Mutations in a helical minibinder against a Bacillaceae phasin

The target is the polyhydroxyalkanoate synthesis regulator phasin from Bacillaceae, possibly a single domain of it. The site is mostly helical and mixes leucine, isoleucine and small residues with lysine and glutamate, so a binder must cover greasy surface while accommodating charge. Every structure and binding outcome here is computed, and none is measured.

Target sequence: MRDRLKKGLALGIGLAVASKEQIEKTVEELVKKGELSQQESKEYMNELWKKAEETKGELDAKLQEKIKHVLADLNVATKDEVQVLEQRIRDLEAKLSKQD

Starting binder: SKSRKEKLKELLEKLPPLLIEAIKAIAFFNDILDDLQRAASSGSSSSEIEKLADKADDALDDAFEKHEDIEKVGNKILNN

Computed backbone of the complex, before any changes:
């Protein structure tokens, strides 16, 4: 169970990052091909994040809170923030090992 | 018929709703993980914990499918 929870938390975070990165890479490649300008790329990504923020208001309050955290992680995710999330996962696993 | 630029914009318009669906699926998965952590902390039975773990697995599979949808459209954009 504890090992499964750790893998689940890591996979959930990894899926969010991977999904964002897939879109970023797609848009970056279009800029390299000359099919989007750098400015068009920036505007597209800004509109993407705006739509994601607007969608929070369409859901029930509990799910809105969880989406807010996912969006915050995606919007400002850095190596340091990923390390913080990894530490929180380790802390949760330590609690489960105590079986409290 | 539609120009390449117009076809590209139509495909790009598919990505925002797909990302939103992936974010929703991941948020739902995270909510189940919180339930699981609370159940373990409160001393719930192993049967109840296993039921929640199975629910988390199903939610994670759904989140994977949403990510794969994004990958598929992204590849279509780049390979067109």
């Amino acid at each position: 169970m504890r090992d499964r929870l750790k893998k689940g938390l890591a996979l959930g975070i990894g899926l969010a990052v991977a999904s964002k990165e897939q879109i970023e890479k797609t848009v970056e490649e279009l800029v390299k091909k000359g099919e989007l300008s750098q400015q068009e790329s920036k505007e597209y990504m800004n509109e993407l994040w705006k739509k994601a923020e607007e969608t929070k208001g369409e859901l029930d309050a509990k799910l809105q809170e969880k989406i807010k955290h996912v969006l915050a992680d995606l919007n400002v995710a850095t190596k340091d923030e990923v390390q913080v999330l990894e530490q929180r996962i380790r802390d949760l696993e330590a609690k489960l090992s105590k079986q409290d | 018929s539609k120009s390449r630029k117009e076809k590209l914009k139509e495909l790009l318009e598919k990505l925002p709703p797909l990302l939103i669906e992936a974010i929703k699926a991941i948020a739902f998965f995270n909510d189940i993980l919180d339930d699981l952590q609370r159940a373990a902390s409160s001393g719930s039975s192993s049967s109840e914990i296993e039921k929640l773990a199975d629910k988390a697995d199903d939610a994670l599979d759904d989140a994977f499918e949403k990510h794969e949808d994004i990958e598929k459209v992204g590849n279509k954009i780049l390979n067109n």

Each variant is compared with the parent, the best design up to that point. Mutations are always in the two-helix binder, and the contact partners named are the target's.

1. R4->V replaces a first-helix arginine that forms a salt bridge with target E35. The binder ends up with far weaker predicted binding, and the parent stays. No reliable complex emerges. Valine cannot pair with glutamate, which suggests that this bridge helps position the binder.

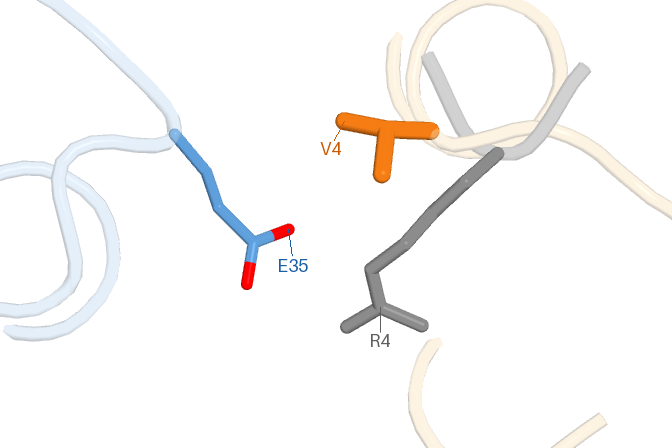
R4->V overlaid on the parent's pose near target E35, with the old side chain gray, the new one orange and target residues blue. In every panel, a dashed line is a polar contact in that particular model; the text counts only contacts that most of the models share.

2. L8->Y and L33->Y enlarge first-helix leucines that contact target L30 and E35, and L5, G8 and L9, respectively. Predicted affinity registers as about level, so neither is kept. Y8 retains its partners, while Y33 loses G8 but hydrogen-bonds to the target L5 backbone. Both positions apparently have room for a ring.

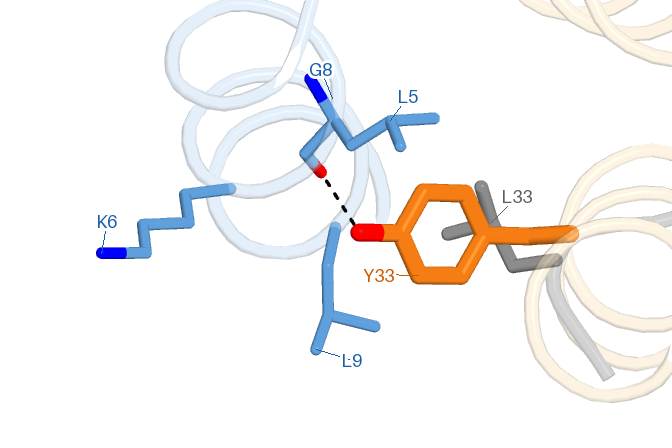
L33->Y with target L5, G8 and L9.

3. L12->Y, D35->S and E71->M come together. L12 lies against target L30 and Y44, with a backbone hydrogen bond to Y44; D35 grazes K62, and E71 contacts Q22. Under these mutations, predicted affinity drops sharply, and they are discarded. The complex is uncertain; crowding at position 12 is one possible cause.

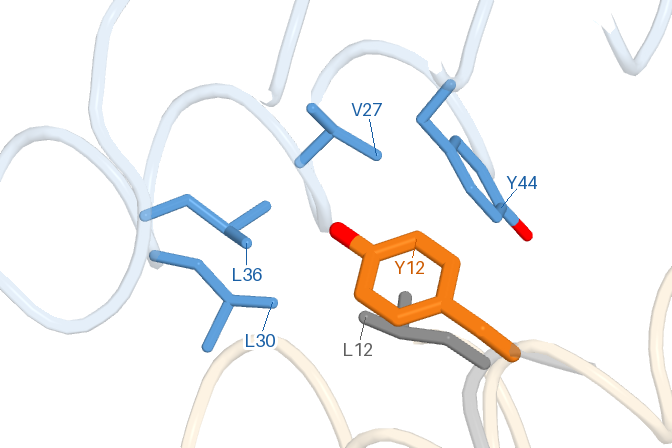
L12->Y overlaid on the parent's pose near target L30 and Y44.

4. L15->V shortens a first-helix leucine resting on target I23. The binder is predicted to bind much worse, with no dependable pose, and the parent stays. Valine is also hydrophobic, so its shorter reach or poorer fit to a helix probably matters.

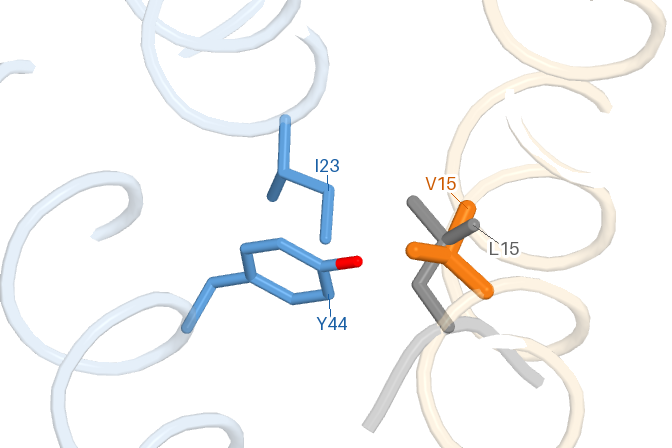
L15->V with target I23 and Y44.

5. L19->I, D34->E and H67->S span both helices. L19 contacts target S19, I23 and L48, and D34 pairs with K66; H67 touches L15 and A18 and hydrogen-bonds to S19. Computed affinity falls steeply, and all are dropped. Without a credible complex, their effects cannot be separated.

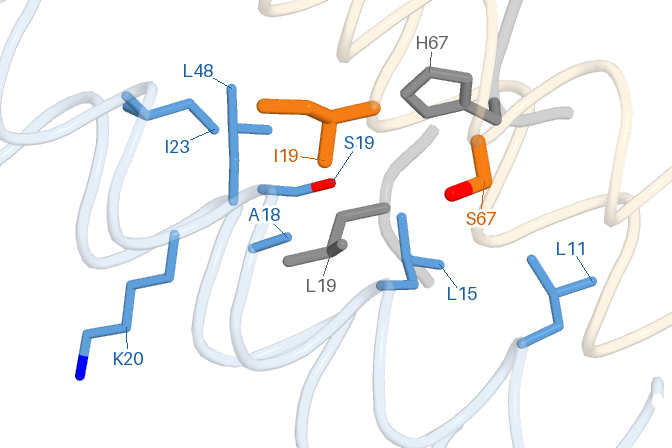
H67->S and L19->I with target L15, A18, S19, I23 and L48.

6. S41->Y alters a first-helix serine with no consistent target contact. Under this mutation, predicted affinity holds roughly steady, and the parent stays. The tyrosine finds no lasting partner either, suggesting that the position lies outside the interface.

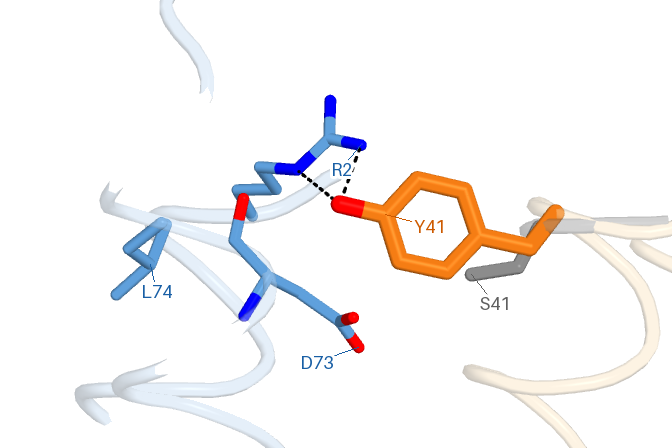
S41->Y near target R2, D73 and L74, with the parent overlaid on the variant's pose.

7. P16->L, A27->Y and G43->R follow. P16 sits against target Y44 and L48, and A27 against K66 and I67; G43, in the loop, has no regular partner. The binder ends up far worse in predicted binding, and the set is rejected. No clear pose results, though a tyrosine could overfill the space that alanine occupies.

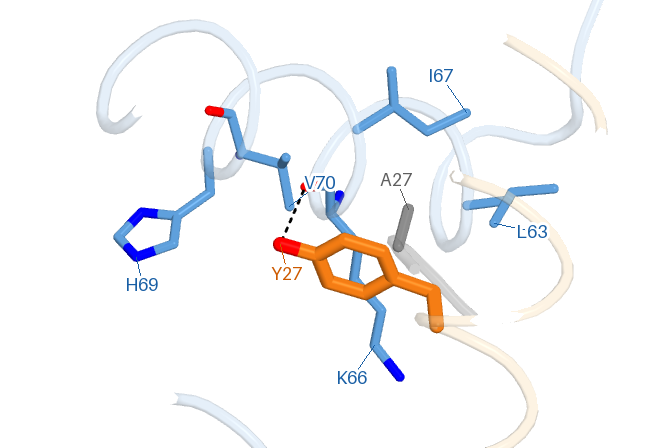
A27->Y with target L63, K66, I67 and V70.

8. I23->R, R38->L and D57->S redistribute charge. I23 contacts target I67 and V70, R38 lies near the like-charged K62, and D57 pairs with R4 of the target. Predicted affinity is much lower, the placement is unresolved, and nothing is kept. Burying arginine among aliphatic residues is a plausible, but not isolated, penalty.

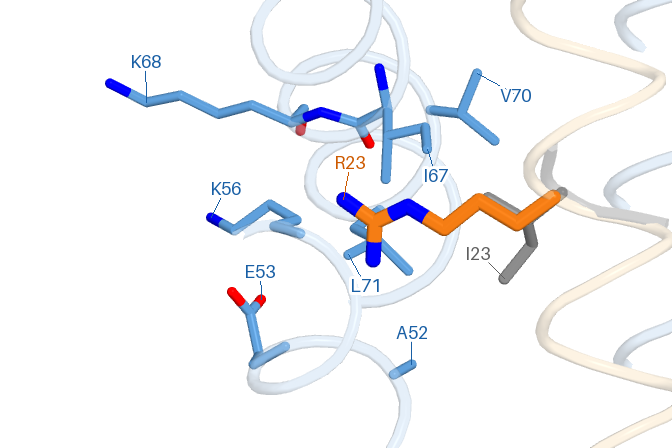
I23->R overlaid on the parent's pose near target I67, V70 and L71.

9. K24->Q removes a lysine lying on target L59, and A63->I enlarges a second-helix alanine that brushes target L15. Under this pair, modelled affinity plunges, and the parent stays. No trustworthy complex forms, and the old contacts do not explain so large a loss.

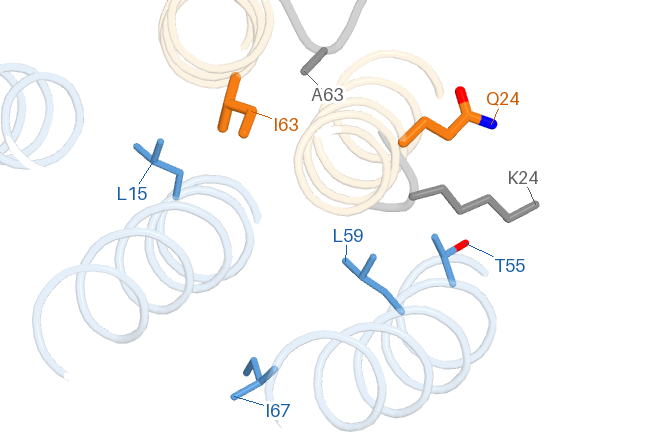
K24->Q and A63->I with target L15, T55 and L59.

10. Q37->D changes a first-helix glutamine that has no stable target contact. The binder ends up with better predicted binding, and this variant becomes the parent. D37 forms a salt bridge with target R2 and touches L5, probably helping to secure the target's N-terminal end.

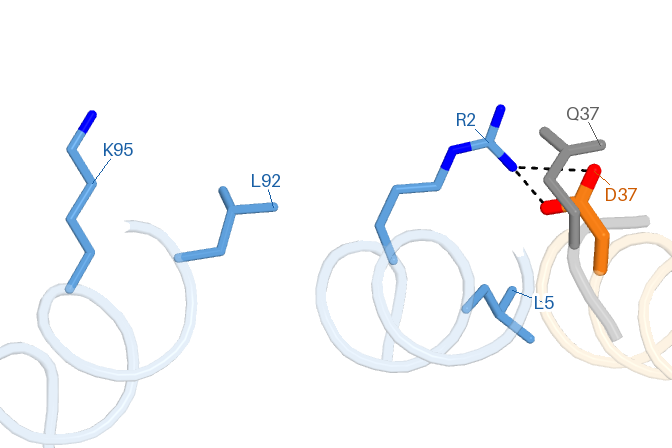
Q37->D with target R2 and L5.

11. A27->S adds a hydroxyl beside target K66 and I67, and H67->F replaces the histidine that hydrogen-bonds to target S19. Predicted affinity shows a large decline, so the parent stays. The pose is uncertain; either added polarity at 27 or the missing hydrogen bond could be responsible.

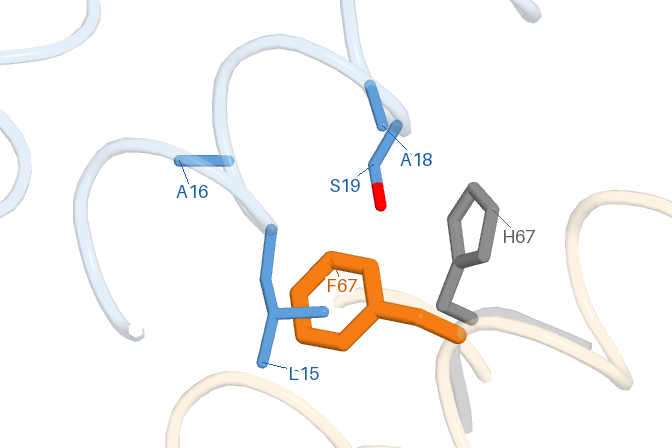
H67->F with target L15, A18 and S19.

12. I20->M, N75->Q and I77->Q are combined. I20 contacts target K51, A52 and T55, N75 skims Q22, and I77 covers T26 and L30. Under these mutations, expected affinity goes far down, and they are dropped. No convincing complex remains, perhaps because two well-packed isoleucines are lost.

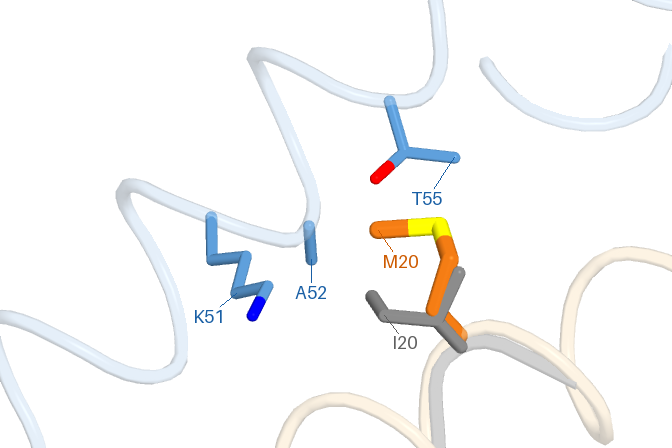
I20->M overlaid on the parent's pose near target K51, A52 and T55.

13. L19->I and I20->L exchange isomers facing target S19, I23 and L48, and K51, A52 and T55, respectively. The binder is predicted to bind far worse, and the parent stays. I19 keeps its partners and adds target W49, but L20 retains only T55, and binder L12 loses target L36. With composition unchanged, side-chain shape is the likely cause.

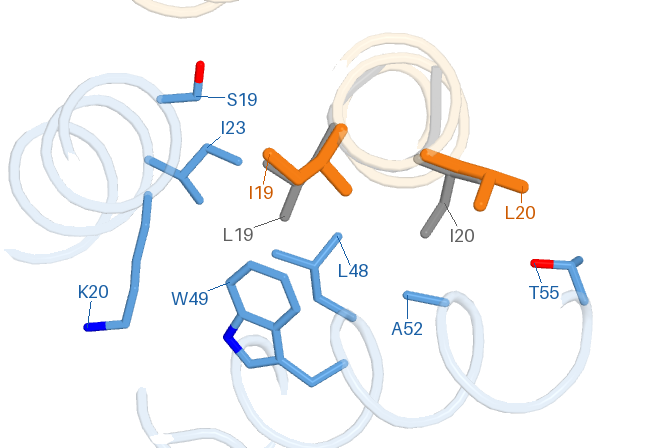
L19->I and I20->L with target I23, L48, W49, A52 and T55.

14. D31->S removes a first-helix aspartate that touches target K62 and K66 and forms a salt bridge with K62. Computed affinity is essentially flat, and the parent stays. S31 still touches K66, which binder D34 now also packs against. The bridge appears dispensable.

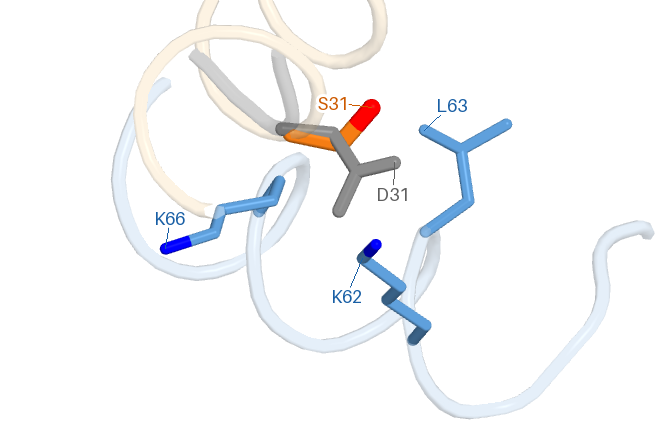
D31->S with target K62 and K66.

15. L19->F, N30->Y and I70->V come together. L19 contacts target S19, I23 and L48, N30 barely reaches L9 and V70, and I70 touches Q22 and I23. Under these mutations, predicted affinity goes up, and all three enter the parent. F19 adds target K20, and V70 adds S19. Y30 packs against target L9, G12, K66 and V70 and hydrogen-bonds to the backbone at L9 and I13. Fuller packing may explain the gain, but no single mutation can be credited.

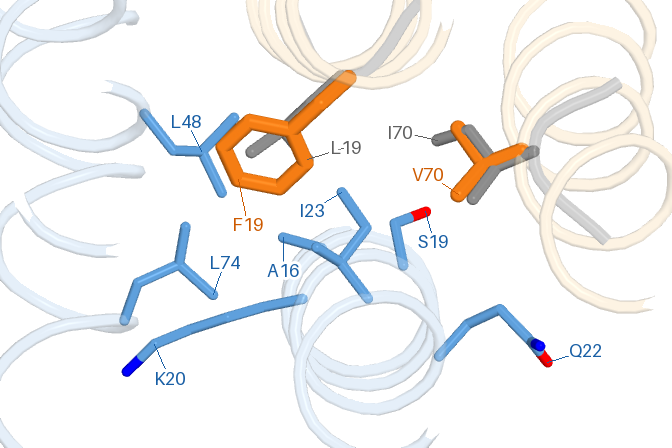
L19->F and I70->V with target S19, K20, Q22, I23 and L48.

16. F19->I removes the ring lying against target S19, K20, I23 and L48. The binder ends up with much weaker predicted binding and no reliable pose, so F19 stays. Every variant carrying I19 has fared badly, and here the mutation stands alone. The position seems to accept leucine or phenylalanine but not isoleucine's branching next to the backbone.

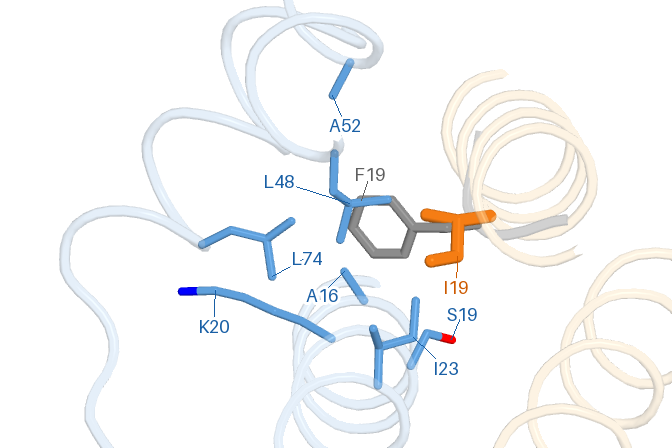
F19->I overlaid on the parent's pose near target S19, K20, I23 and L48.

17. Y30->M replaces the tyrosine hydrogen-bonded to the target backbone at L9 and I13, and D31->Y replaces the aspartate paired with K62. Predicted affinity is about unchanged, and neither is kept. M30 packs against target L9, I13 and V70, Y31 touches K62, and binder D57 loses its bridge to target R4. Packing may therefore substitute for the hydrogen bonds.

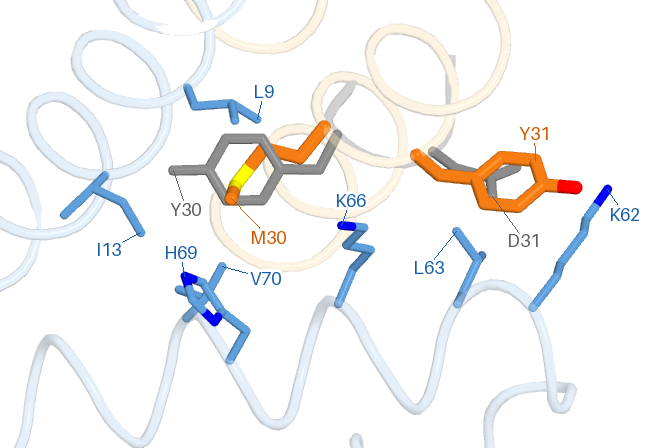
Y30->M and D31->Y with target L9, I13, K62 and V70.

18. I23->L alters a contact with target A16, I67 and V70, while D31->S again removes the K62 bridge. Under this pair, predicted affinity rises, and both are carried forward. L23 lightly touches its former partners plus target A52, L71 and L74, and S31 contacts K62. D31->S alone was neutral in an earlier parent, which points to leucine, although such light contacts do not clearly explain the gain.

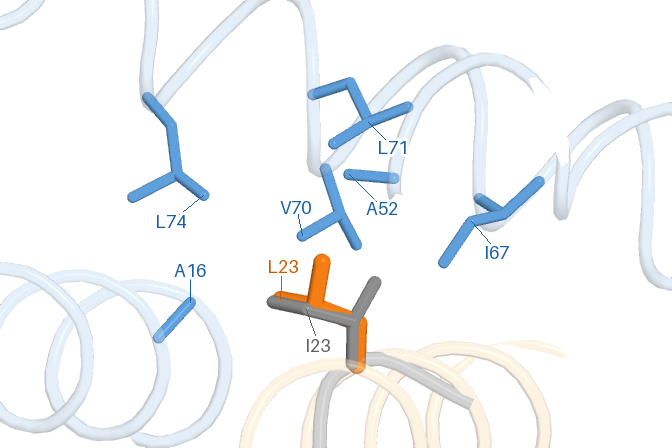
I23->L with target A16, A52, I67, V70, L71 and L74.

19. F28->N, F64->L and H67->F change rings that contact target L63, L15, and L15, A18 and S19, respectively. The binder is predicted to bind worse, and the parent stays. N28 and L64 keep their partners, while F67 touches target L15, A16 and S19 without a hydrogen bond. Binder I26 loses target L15 and A16, and Y30 loses V70, so shifted packing may outweigh new contacts elsewhere.

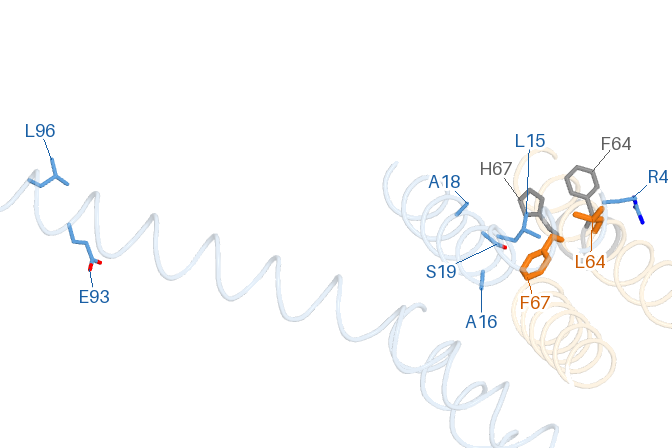
H67->F and F64->L with target L15, A16, A18 and S19.

The best design is variant 18, which carries L19->F, I23->L, N30->Y, D31->S, Q37->D and I70->V. It has a confidently modelled interface and is predicted to bind far better than the starting binder.

Final binder: SKSRKEKLKELLEKLPPLFIEALKAIAFFYSILDDLDRAASSGSSSSEIEKLADKADDALDDAFEKHEDVEKVGNKILNN

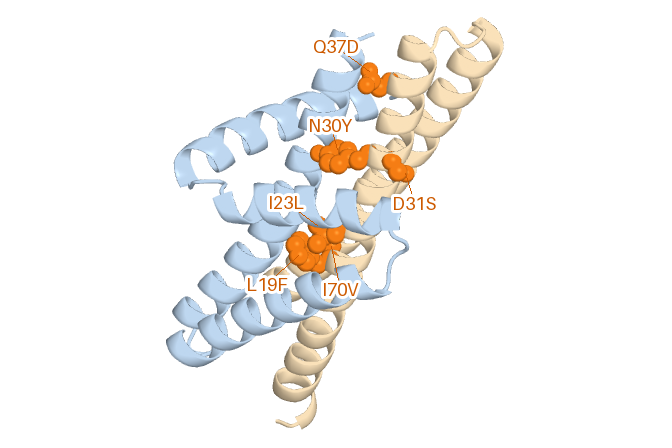
The final complex, with the target pale blue, the binder pale orange and side chains that differ from the start as orange spheres.

The predictions favor a closely fitted hydrophobic face on the binder's first helix. Single mutations support leucine at 15 against target I23, phenylalanine or leucine at 19 against I23 and L48, and arginine at 4 opposite E35. They also favor aspartate at 37 near the target's N-terminus, although its bridge to R2 is not evident in the final model.

Combined mutations suggest, less firmly, leucine at 23, tyrosine or methionine at 30, and retention of binder L12, P16, I20, A27 and I77, along with H67 for its hydrogen bond to target S19. Binder positions 8, 31, 33 and 41 appear tolerant. The clearest choices to avoid are valine at 4 or 15 and isoleucine at 19; charge at 23 and bulk or polarity at 27 are also suspect.